# Designing an antibody Fv against a halobacterial output domain

The target is the Halobacterial output domain-containing protein from Halobacteriales.

Target sequence: MYEYELDDDEPPSEGIPMVVAAVEDCSLTEMTQLGKRIDPDALNRLLEEAPDDEMRVRFRYSGYGVSVTCDEVRVDEAPADFP

Starting Fv, numbered sequentially along each chain: VH: QVQLKESGPGLVQPSQTLSLTCTVSGFSLTDAGVNWVRQATGRGLEWMGGVRAKGRIKYNSALKSRLTITRDTSKSQVFLKMHSLQSEDTATYYCARIPSQIIPSITGMDAWGQGTTVTVSS VL: DIQMTQSPASLSASLGETVTIECRASEDISGYLAWYQQKPGKSPQLLIYNANSLFTGVPSRFSGSGSGTQYSLKINSLQSEDVASYFCQHNDRYPWTFGGGTKLELK

The predicted pose of the binder on its target:
Amino acid sequence: MYEYELDDDEPPSEGIPMVVAAVEDCSLTEMTQLGKRIDPDALNRLLEEAPDDEMRVRFRYSGYGVSVTCDEVRVDEAPADFP
Amino acid sequence: QVQLKESGPGLVQPSQTLSLTCTVSGFSLTDAGVNWVRQATGRGLEWMGGVRAKGRIKYNSALKSRLTITRDTSKSQVFLKMHSLQSEDTATYYCARIPSQIIPSITGMDAWGQGTTVTVSS
Amino acid sequence: DIQMTQSPASLSASLGETVTIECRASEDISGYLAWYQQKPGKSPQLLIYNANSLFTGVPSRFSGSGSGTQYSLKINSLQSEDVASYFCQHNDRYPWTFGGGTKLELK
Repeated sequence: MYEYELDDDEPPSEGIPMVVAAVEDCSLTEMTQLGKRIDPDALNRLLEEAPDDEMRVRFRYSGYGVSVTCDEVRVDEAPADFP
Repeated sequence: QVQLKESGPGLVQPSQTLSLTCTVSGFSLTDAGVNWVRQATGRGLEWMGGVRAKGRIKYNSALKSRLTITRDTSKSQVFLKMHSLQSEDTATYYCARIPSQIIPSITGMDAWGQGTTVTVSS
Repeated sequence: DIQMTQSPASLSASLGETVTIECRASEDISGYLAWYQQKPGKSPQLLIYNANSLFTGVPSRFSGSGSGTQYSLKINSLQSEDVASYFCQHNDRYPWTFGGGTKLELK
């Protein structure tokens, strides 16, 4: 597990690929685009409008389980049956 | 050598404001969050709120209307103010650390102060 | 708010026994669970984080397991120094909440 605190002006959609790339020790250009898994602009708007950590969005990305709020990105190993 | 120490008054009167200080050493407040947790005698633990390494402040919604948490990173201090004290606020108050910027992350409070007992009585 | 329910509230066991303490969350907390030990007159101390990760310096007779809403702390080969209260705590979302505690005593 890795938990990354977002900066105040850092969109969650930009933090997610960066955190996963750091965990995989690879470049961002080698990563699957986030937009293929979830709409990044919709994600950012949804989390921006949610109070604090009342909303947490969970999805699978690049073989990892991703959990994100307006304040943080968490990256975990996805379940064994992850497609 | 990570240490946290709570300080403040042991006895306060109802309706007054509690002011507590957590003084830390062995780490920078920019590298870890500090949280306030209280425990009434013979009761469970209650997370009150905290400040994260990047300075975001989070409150337990049950206490938010009367609770203020701040910090001074240059003095290695975290502060708690809680107004409108009642007898139910009699408890031991702890400050505790959650380290940040570490892989794998420790998602638990890995260092605690010794606690300071606050009694609310007339 | 997520409610954390521990069972049992108190437990008596003999040296060398294996004990299990249960913790149930009212909603899925995805393994964001910690276990703390509080010895009489002392502050809580971290035992387990991320549901099953042993904190540095904690004896290997302690282990954590579970997922979703159901979690357990297991103590193998109980020692006298294990007399304490034990608390689970989730940090999946705010507010963070603790279980009501389990007081462990020796027979």

All structures and binding effects described here are computed, and none has been measured.

## Step 1

What do heavy R52N and S105R do together?

Prediction: The pair is expected to hurt badly. In the parent, heavy R52 forms salt bridges with target E3, E5 and E72, while heavy S105 hydrogen-bonds to the backbone of target M1 and E3. The mutant cannot be placed reliably. Losing the charge at 52 and crowding 105 are both plausible causes. The starting design remains the parent.

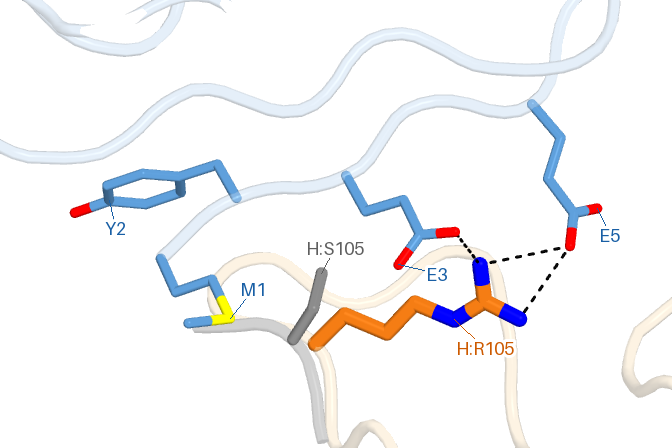
Heavy S105R near target M1, Y2, E3 and E5, with the old side chain gray, the new one orange and target residues blue. Throughout, dashed lines are the polar contacts of just the one model drawn; the text follows the consensus of the predictions, so the two can differ.

## Step 2

How does heavy A53D fare in CDR-H2?

Prediction: It is disfavored by the calculation and dropped. The backbone of heavy A53 hydrogen-bonds to target E5. The mutant's pose is uncertain, but an aspartate beside that glutamate could be repelled or simply lack room.

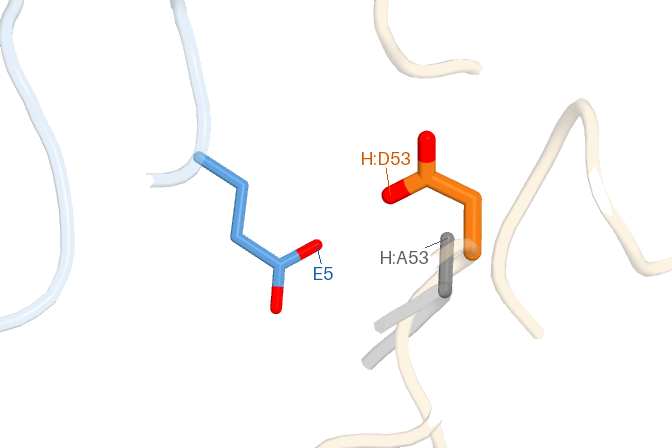
Heavy A53D beside target E5.

## Step 3

What follows from heavy P104L in CDR-H3?

Prediction: The effect is negative, so the parent stays. Proline grazes target M1, and leucine only grazes target Y2. Heavy I102 gains contact with target Y4, but heavy I103 leaves target Y2 and heavy S105 loses its bond to the target E3 backbone. The loop seems to rearrange unprofitably.

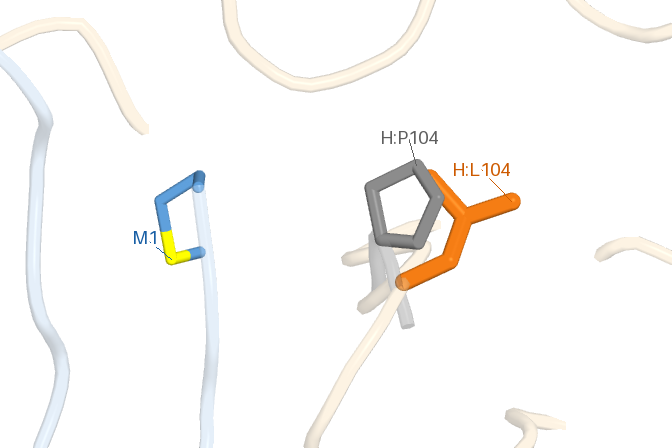
Heavy P104L near target M1.

## Step 4

What is the effect of heavy S100N with light Y94R?

Prediction: The combination is predicted to be neutral and is not kept. Heavy N100 turns a faint contact with target E5 into a hydrogen bond. Light 94 trades contact with target D53 for a salt bridge to target D71, while heavy R56 loses its own bridge to that aspartate. The new arginine may merely displace an existing partner.

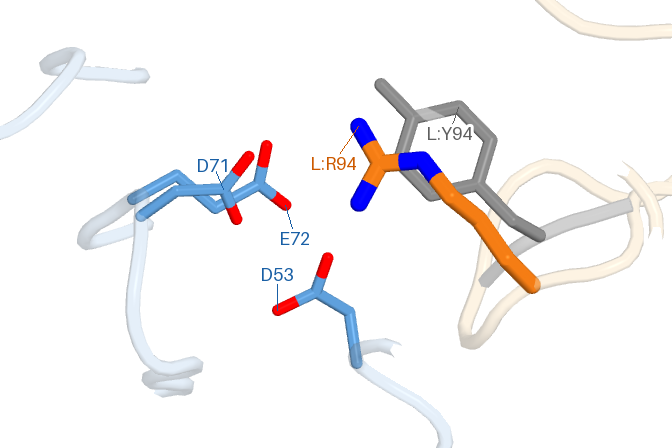
Light Y94R with target D53, D71 and E72.

## Step 5

How do heavy K58M and T107V affect the design?

Prediction: They are expected to hurt and are discarded. In the parent, heavy K58 pairs with target D71 and heavy T107 rests against target M1. Methionine removes a charge and valine a hydroxyl. With no dependable model of the mutant complex, their effects cannot be separated.

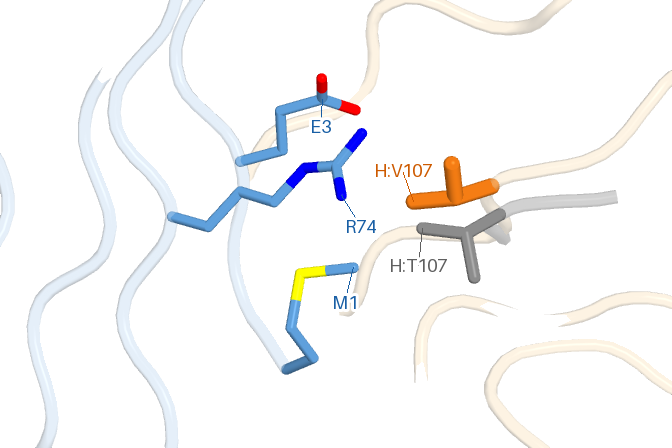
Heavy T107V with target M1, E3 and R74.

## Step 6

What happens with light Y32D and N91Q?

Prediction: The calculation strongly disfavors them, and the parent stands. Light Y32 lies against target M1 and R74 and hydrogen-bonds to target D76, while the light N91 backbone bonds to target R74. No trustworthy pose emerges. Replacing a broad ring with a small acid near target D76 may be costly, though the longer glutamine could also interfere.

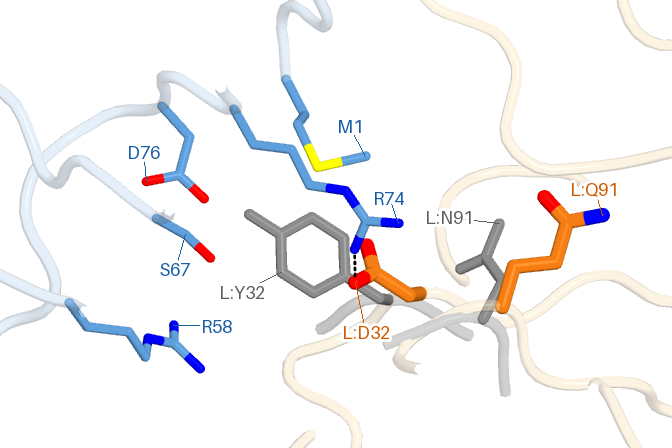
Light Y32D and N91Q with target M1, R58, S67, R74 and D76.

## Step 7

What does heavy A53W do?

Prediction: It is predicted to be highly deleterious and is rejected. Alanine sits with its backbone against target E5, whereas the tryptophan variant has no reliable placement. Since both an acid and a large neutral ring score poorly here, limited space is a reasonable inference.

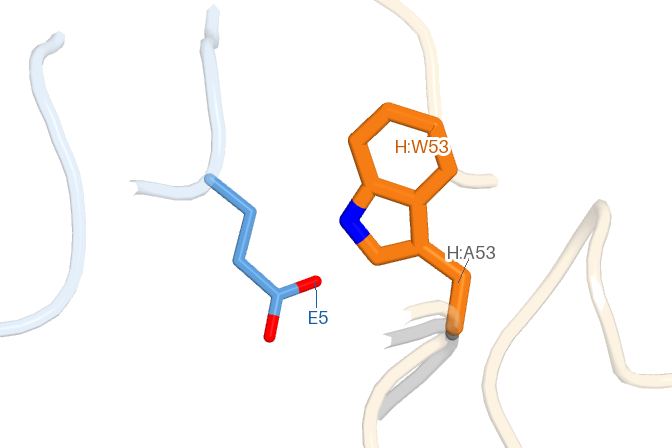
Heavy A53W beside target E5.

## Step 8

How do light S30F and N50S change the outlook?

Prediction: The pair is expected to help and becomes the new parent. Light S30 hydrogen-bonds to target R58, whereas phenylalanine lies against both target R58 and F82. An aromatic ring suits the flat charged group of arginine as well as another ring. Light S50 also settles against target M1, which asparagine only brushes. Either mutation could supply the gain, which comes despite light D28 now lying near the like-charged target D81.

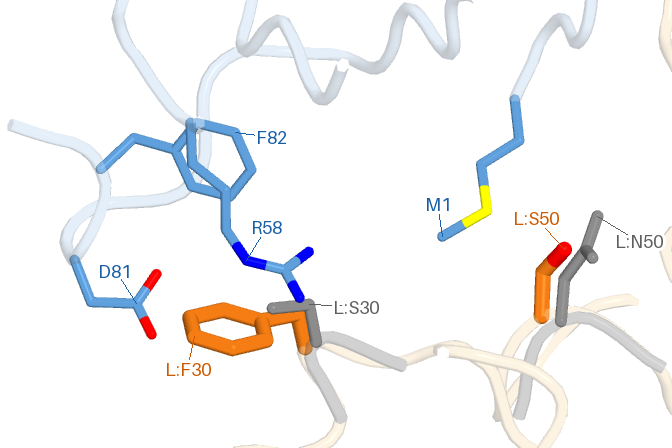
Light S30F and N50S with target M1, R58, D81 and F82.

## Step 9

What comes of light R93Q?

Prediction: The calculation is indifferent, and the mutation is not kept. Light R93 sits near target R58, another positive charge, while glutamine makes no lasting contact. Light D92 gains a salt bridge to target R74 but loses backbone hydrogen bonds to target R56 and R74, which may offset any relief from repulsion.

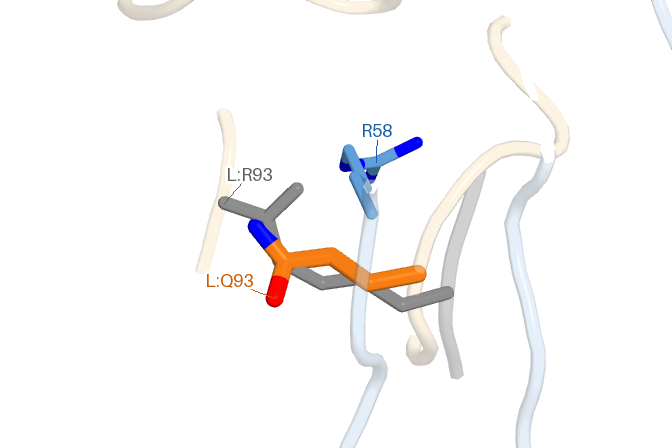
Light R93Q near target R58.

## Step 10

What do heavy P104T and light D28H do together?

Prediction: Their predicted effect is positive, and both enter the parent. Heavy P104 rests on target Y2, whereas threonine makes a backbone-to-backbone hydrogen bond with target E3. Heavy I102 and I103 gain contacts with target Y4 and V19, respectively, although heavy A53 and S105 lose hydrogen bonds. Unlike proline, threonine has a backbone NH, but so does the disfavored leucine, so removing proline seems insufficient by itself.

Light H28 replaces an acid near target D81 with a ring that touches and hydrogen-bonds to it. Both changes make chemical sense, and neither can take sole credit.

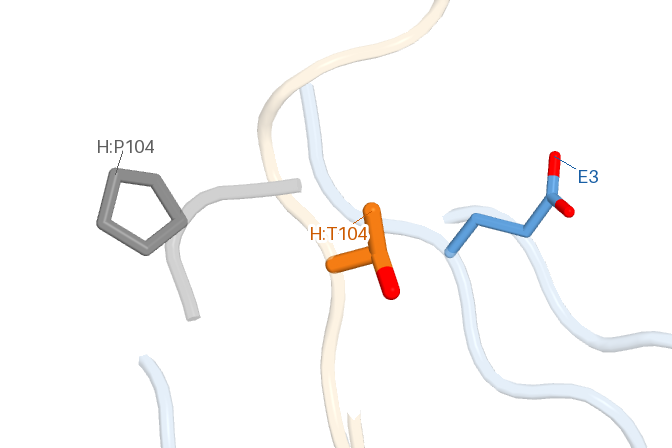
Heavy P104T at target E3, with the old binder laid onto the new pose.

## Step 11

How does light Y32W compare with the parent?

Prediction: It is predicted to be neutral, so tyrosine stays. Both rings lie against target M1 and R74, although light F30 loses contact with target D81 in the mutant. The site appears to accept a larger aromatic residue without rewarding it.

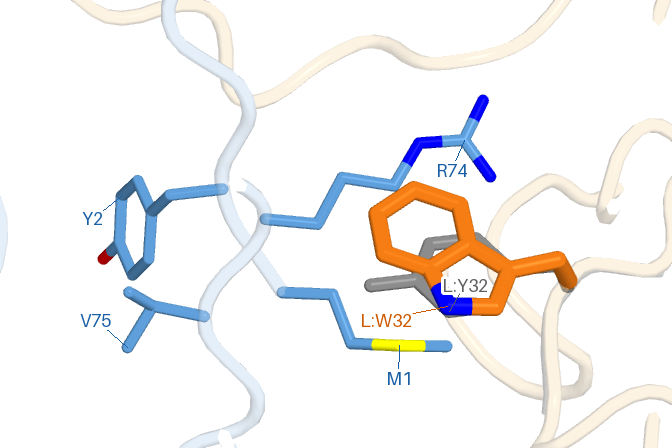
Light Y32W with target M1, Y2, R74 and V75.

## Step 12

What is the consequence of heavy R56Y?

Prediction: This mutation is expected to hurt and is set aside. Heavy R56 forms salt bridges with target E5, D8 and D71 and bonds to the target L6 backbone. Tyrosine keeps that backbone bond, hydrogen-bonds to target D8 and touches target D71, but carries no charge. New bonds from heavy A53 and S100 to target E5 apparently cannot compensate.

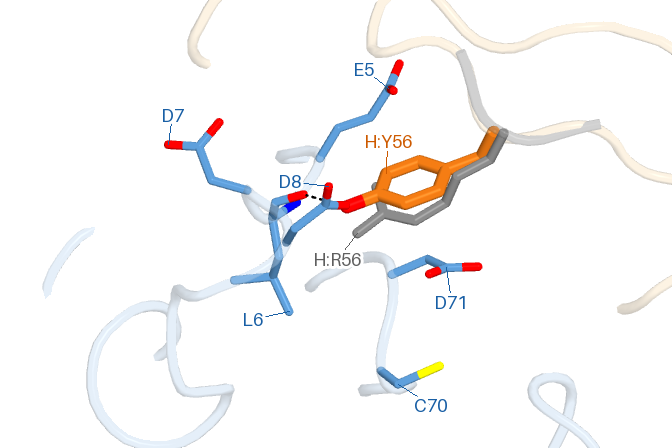
Heavy R56Y with target E5, L6, D7, D8, C70 and D71.

## Step 13

Where do heavy I102L and S105D leave the design?

Prediction: Little change is expected, and the parent is retained. Heavy I102 lies against target Y4 and heavy S105 against target Y2, while their replacements only skim target residues 1 to 5. These looser contacts do not explain the unchanged outcome, though they suggest some tolerance at both positions.

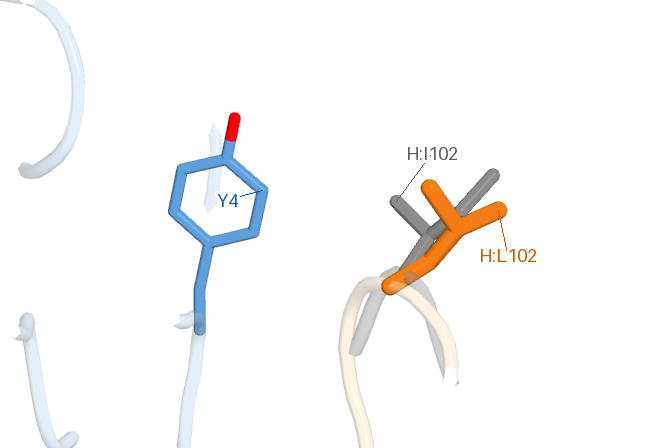
Heavy I102L near target Y4.

## Step 14

What results from heavy R56K with heavy I103A?

Prediction: The calculation disfavors the pair, and neither is kept. Lysine preserves the salt bridge to target D71 but loses arginine's links to target E5, L6 and D8, perhaps because its compact charged tip spans less. Alanine gives up isoleucine's hydrophobic contact with target V19 and scarcely reaches target Y2. Heavy T104 also loses its backbone bond to target E3. Either mutation could account for the decline.

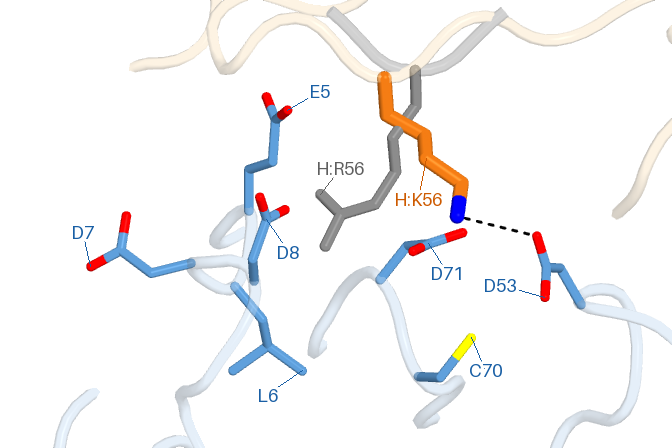
Heavy R56K with target E5, L6, D7, D8, D53, C70 and D71.

## Step 15

How do light F30E and R93E fare?

Prediction: The predicted effect is strongly negative, so both are dropped. Light E30 still touches target R58 and F82, but puts a negative charge near target D81 where phenylalanine offers a neutral surface. Light E93 finds no stable partner, despite the nearby target R58. Light D92 loses the same backbone bonds as in the neutral step 9, which hints that position 30 matters more here, without proving it.

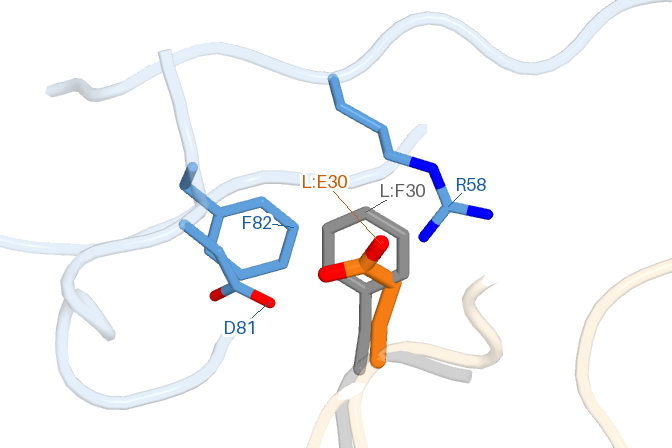
Light F30E with target R58, D81 and F82.

## Step 16

What happens when heavy R56Y is combined with heavy S100T?

Prediction: Together they are expected to hurt severely, and the parent is unchanged. Tyrosine again offers hydrogen bonds to target L6 and D8 in place of arginine's salt bridges. Heavy T100 touches and hydrogen-bonds to target E5, which serine hardly reaches in the parent. The outcome is poorer than for heavy R56Y alone, suggesting an added cost from threonine that its contacts do not explain.

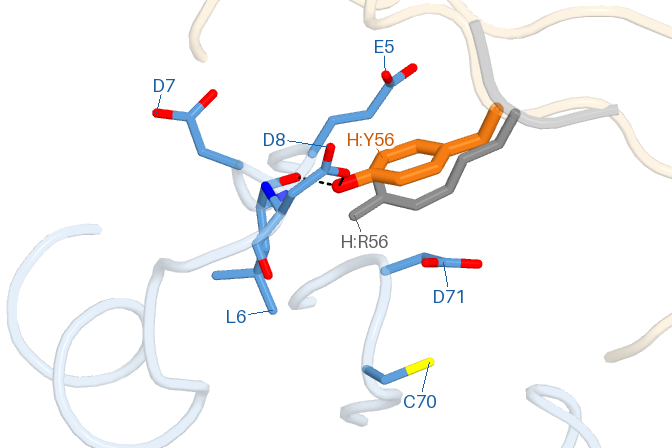
Heavy R56Y among target E5, L6, D7, D8, C70 and D71.

## Step 17

What does light Y94R do on its own?

Prediction: It is predicted to be beneficial and joins the parent. Tyrosine only brushes target E54, whereas arginine lies against it and adds a salt bridge and a backbone hydrogen bond. Light D92 also gains a salt bridge to target R56. These gains seem to outweigh the new arginine's proximity to the positive target R56.

In step 4, with another parent and alongside heavy S100N, the same arginine pairs with target D71 instead. Its value may depend on finding an acid that the heavy chain does not already use.

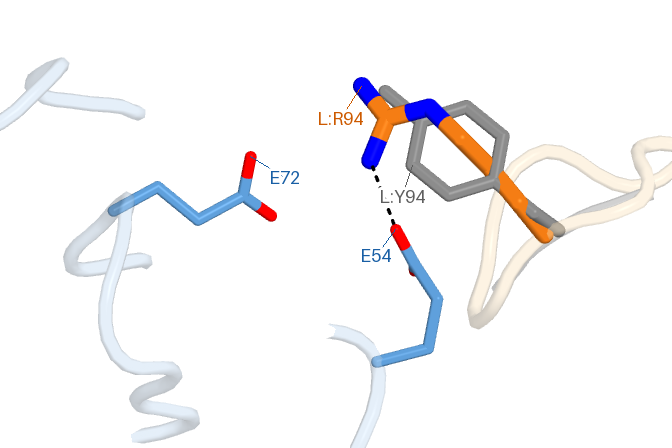
Light Y94R with target E54 and E72.

## Step 18

What is the effect of light Y32F with light R94N?

Prediction: The pair is strongly disfavored by the calculation and is not adopted. Light F32 keeps tyrosine's contacts with target M1 and R74 and adds target S67. Light N94, shorter and uncharged, loses arginine's hold on target E54. Heavy R56 also loses its bridge to target E5, and heavy I106 separates from target M1. Step 17 makes the missing arginine a likely contributor, but removing the tyrosine hydroxyl may matter too.

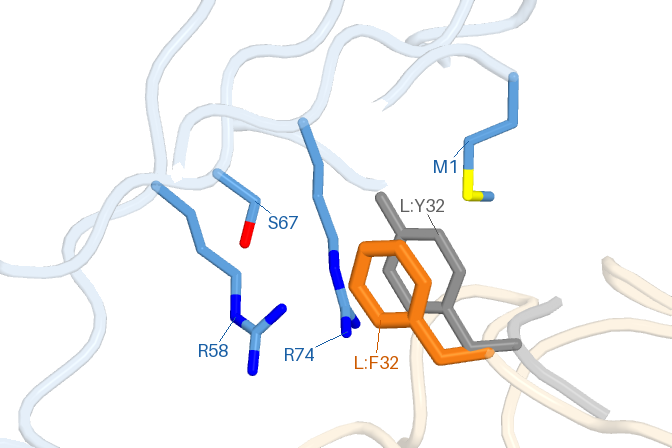
Light Y32F with target M1, R58, S67 and R74.

## The final design

The best design is the one from step 17, carrying heavy P104T and light D28H, S30F, N50S and Y94R. It is predicted to bind far better than the start, and its interface is modelled with confidence.

Final sequence: VH: QVQLKESGPGLVQPSQTLSLTCTVSGFSLTDAGVNWVRQATGRGLEWMGGVRAKGRIKYNSALKSRLTITRDTSKSQVFLKMHSLQSEDTATYYCARIPSQIITSITGMDAWGQGTTVTVSS VL: DIQMTQSPASLSASLGETVTIECRASEHIFGYLAWYQQKPGKSPQLLIYSANSLFTGVPSRFSGSGSGTQYSLKINSLQSEDVASYFCQHNDRRPWTFGGGTKLELK

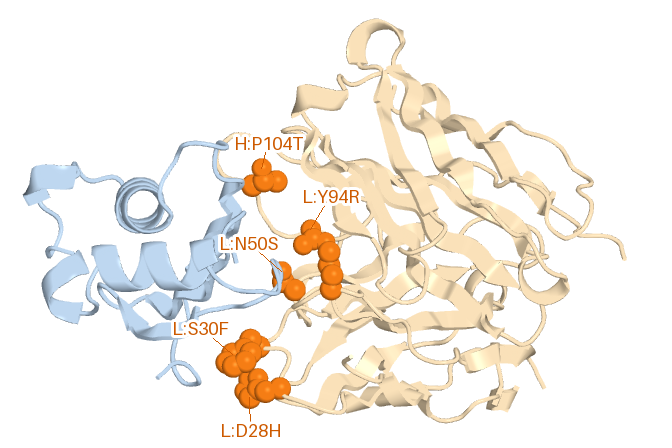
The whole final complex, with the target pale blue, the binder pale orange and side chains that differ from the start as orange spheres.

## What this target wants from a binder

The predictions favor positive charge facing the target's acidic patch. Heavy R52, K54, R56 and K58 together engage target E3, E5, D7, D8, D53, D71 and E72, and light R94 adds target E54. Arginine is preferred to tyrosine at heavy 56, and alanine to aspartate or tryptophan at heavy 53.

At the target's N-terminus, the favored design combines backbone pairing with hydrophobic contact. Heavy T104 and I106 bond to the backbone of target E3 and M1, while heavy I102 and I103 cover target Y2, Y4 and V19.

On the light chain, the calculations favor aromatic residues at 30 and 32, against target R58, F82, M1 and R74. They also favor a design with histidine at 28 beside target D81 and a small serine at 50. Light N91 bonds to target R74 through its backbone, and light D92 supplies an acid for target R56 and R58.

The predictions argue against bulk at heavy 53, acids near target E5, D76 or D81, and removing the positive side chains that meet the acidic patch. Much of this evidence comes from paired mutations, so the overall pattern is firmer than the share of any one position.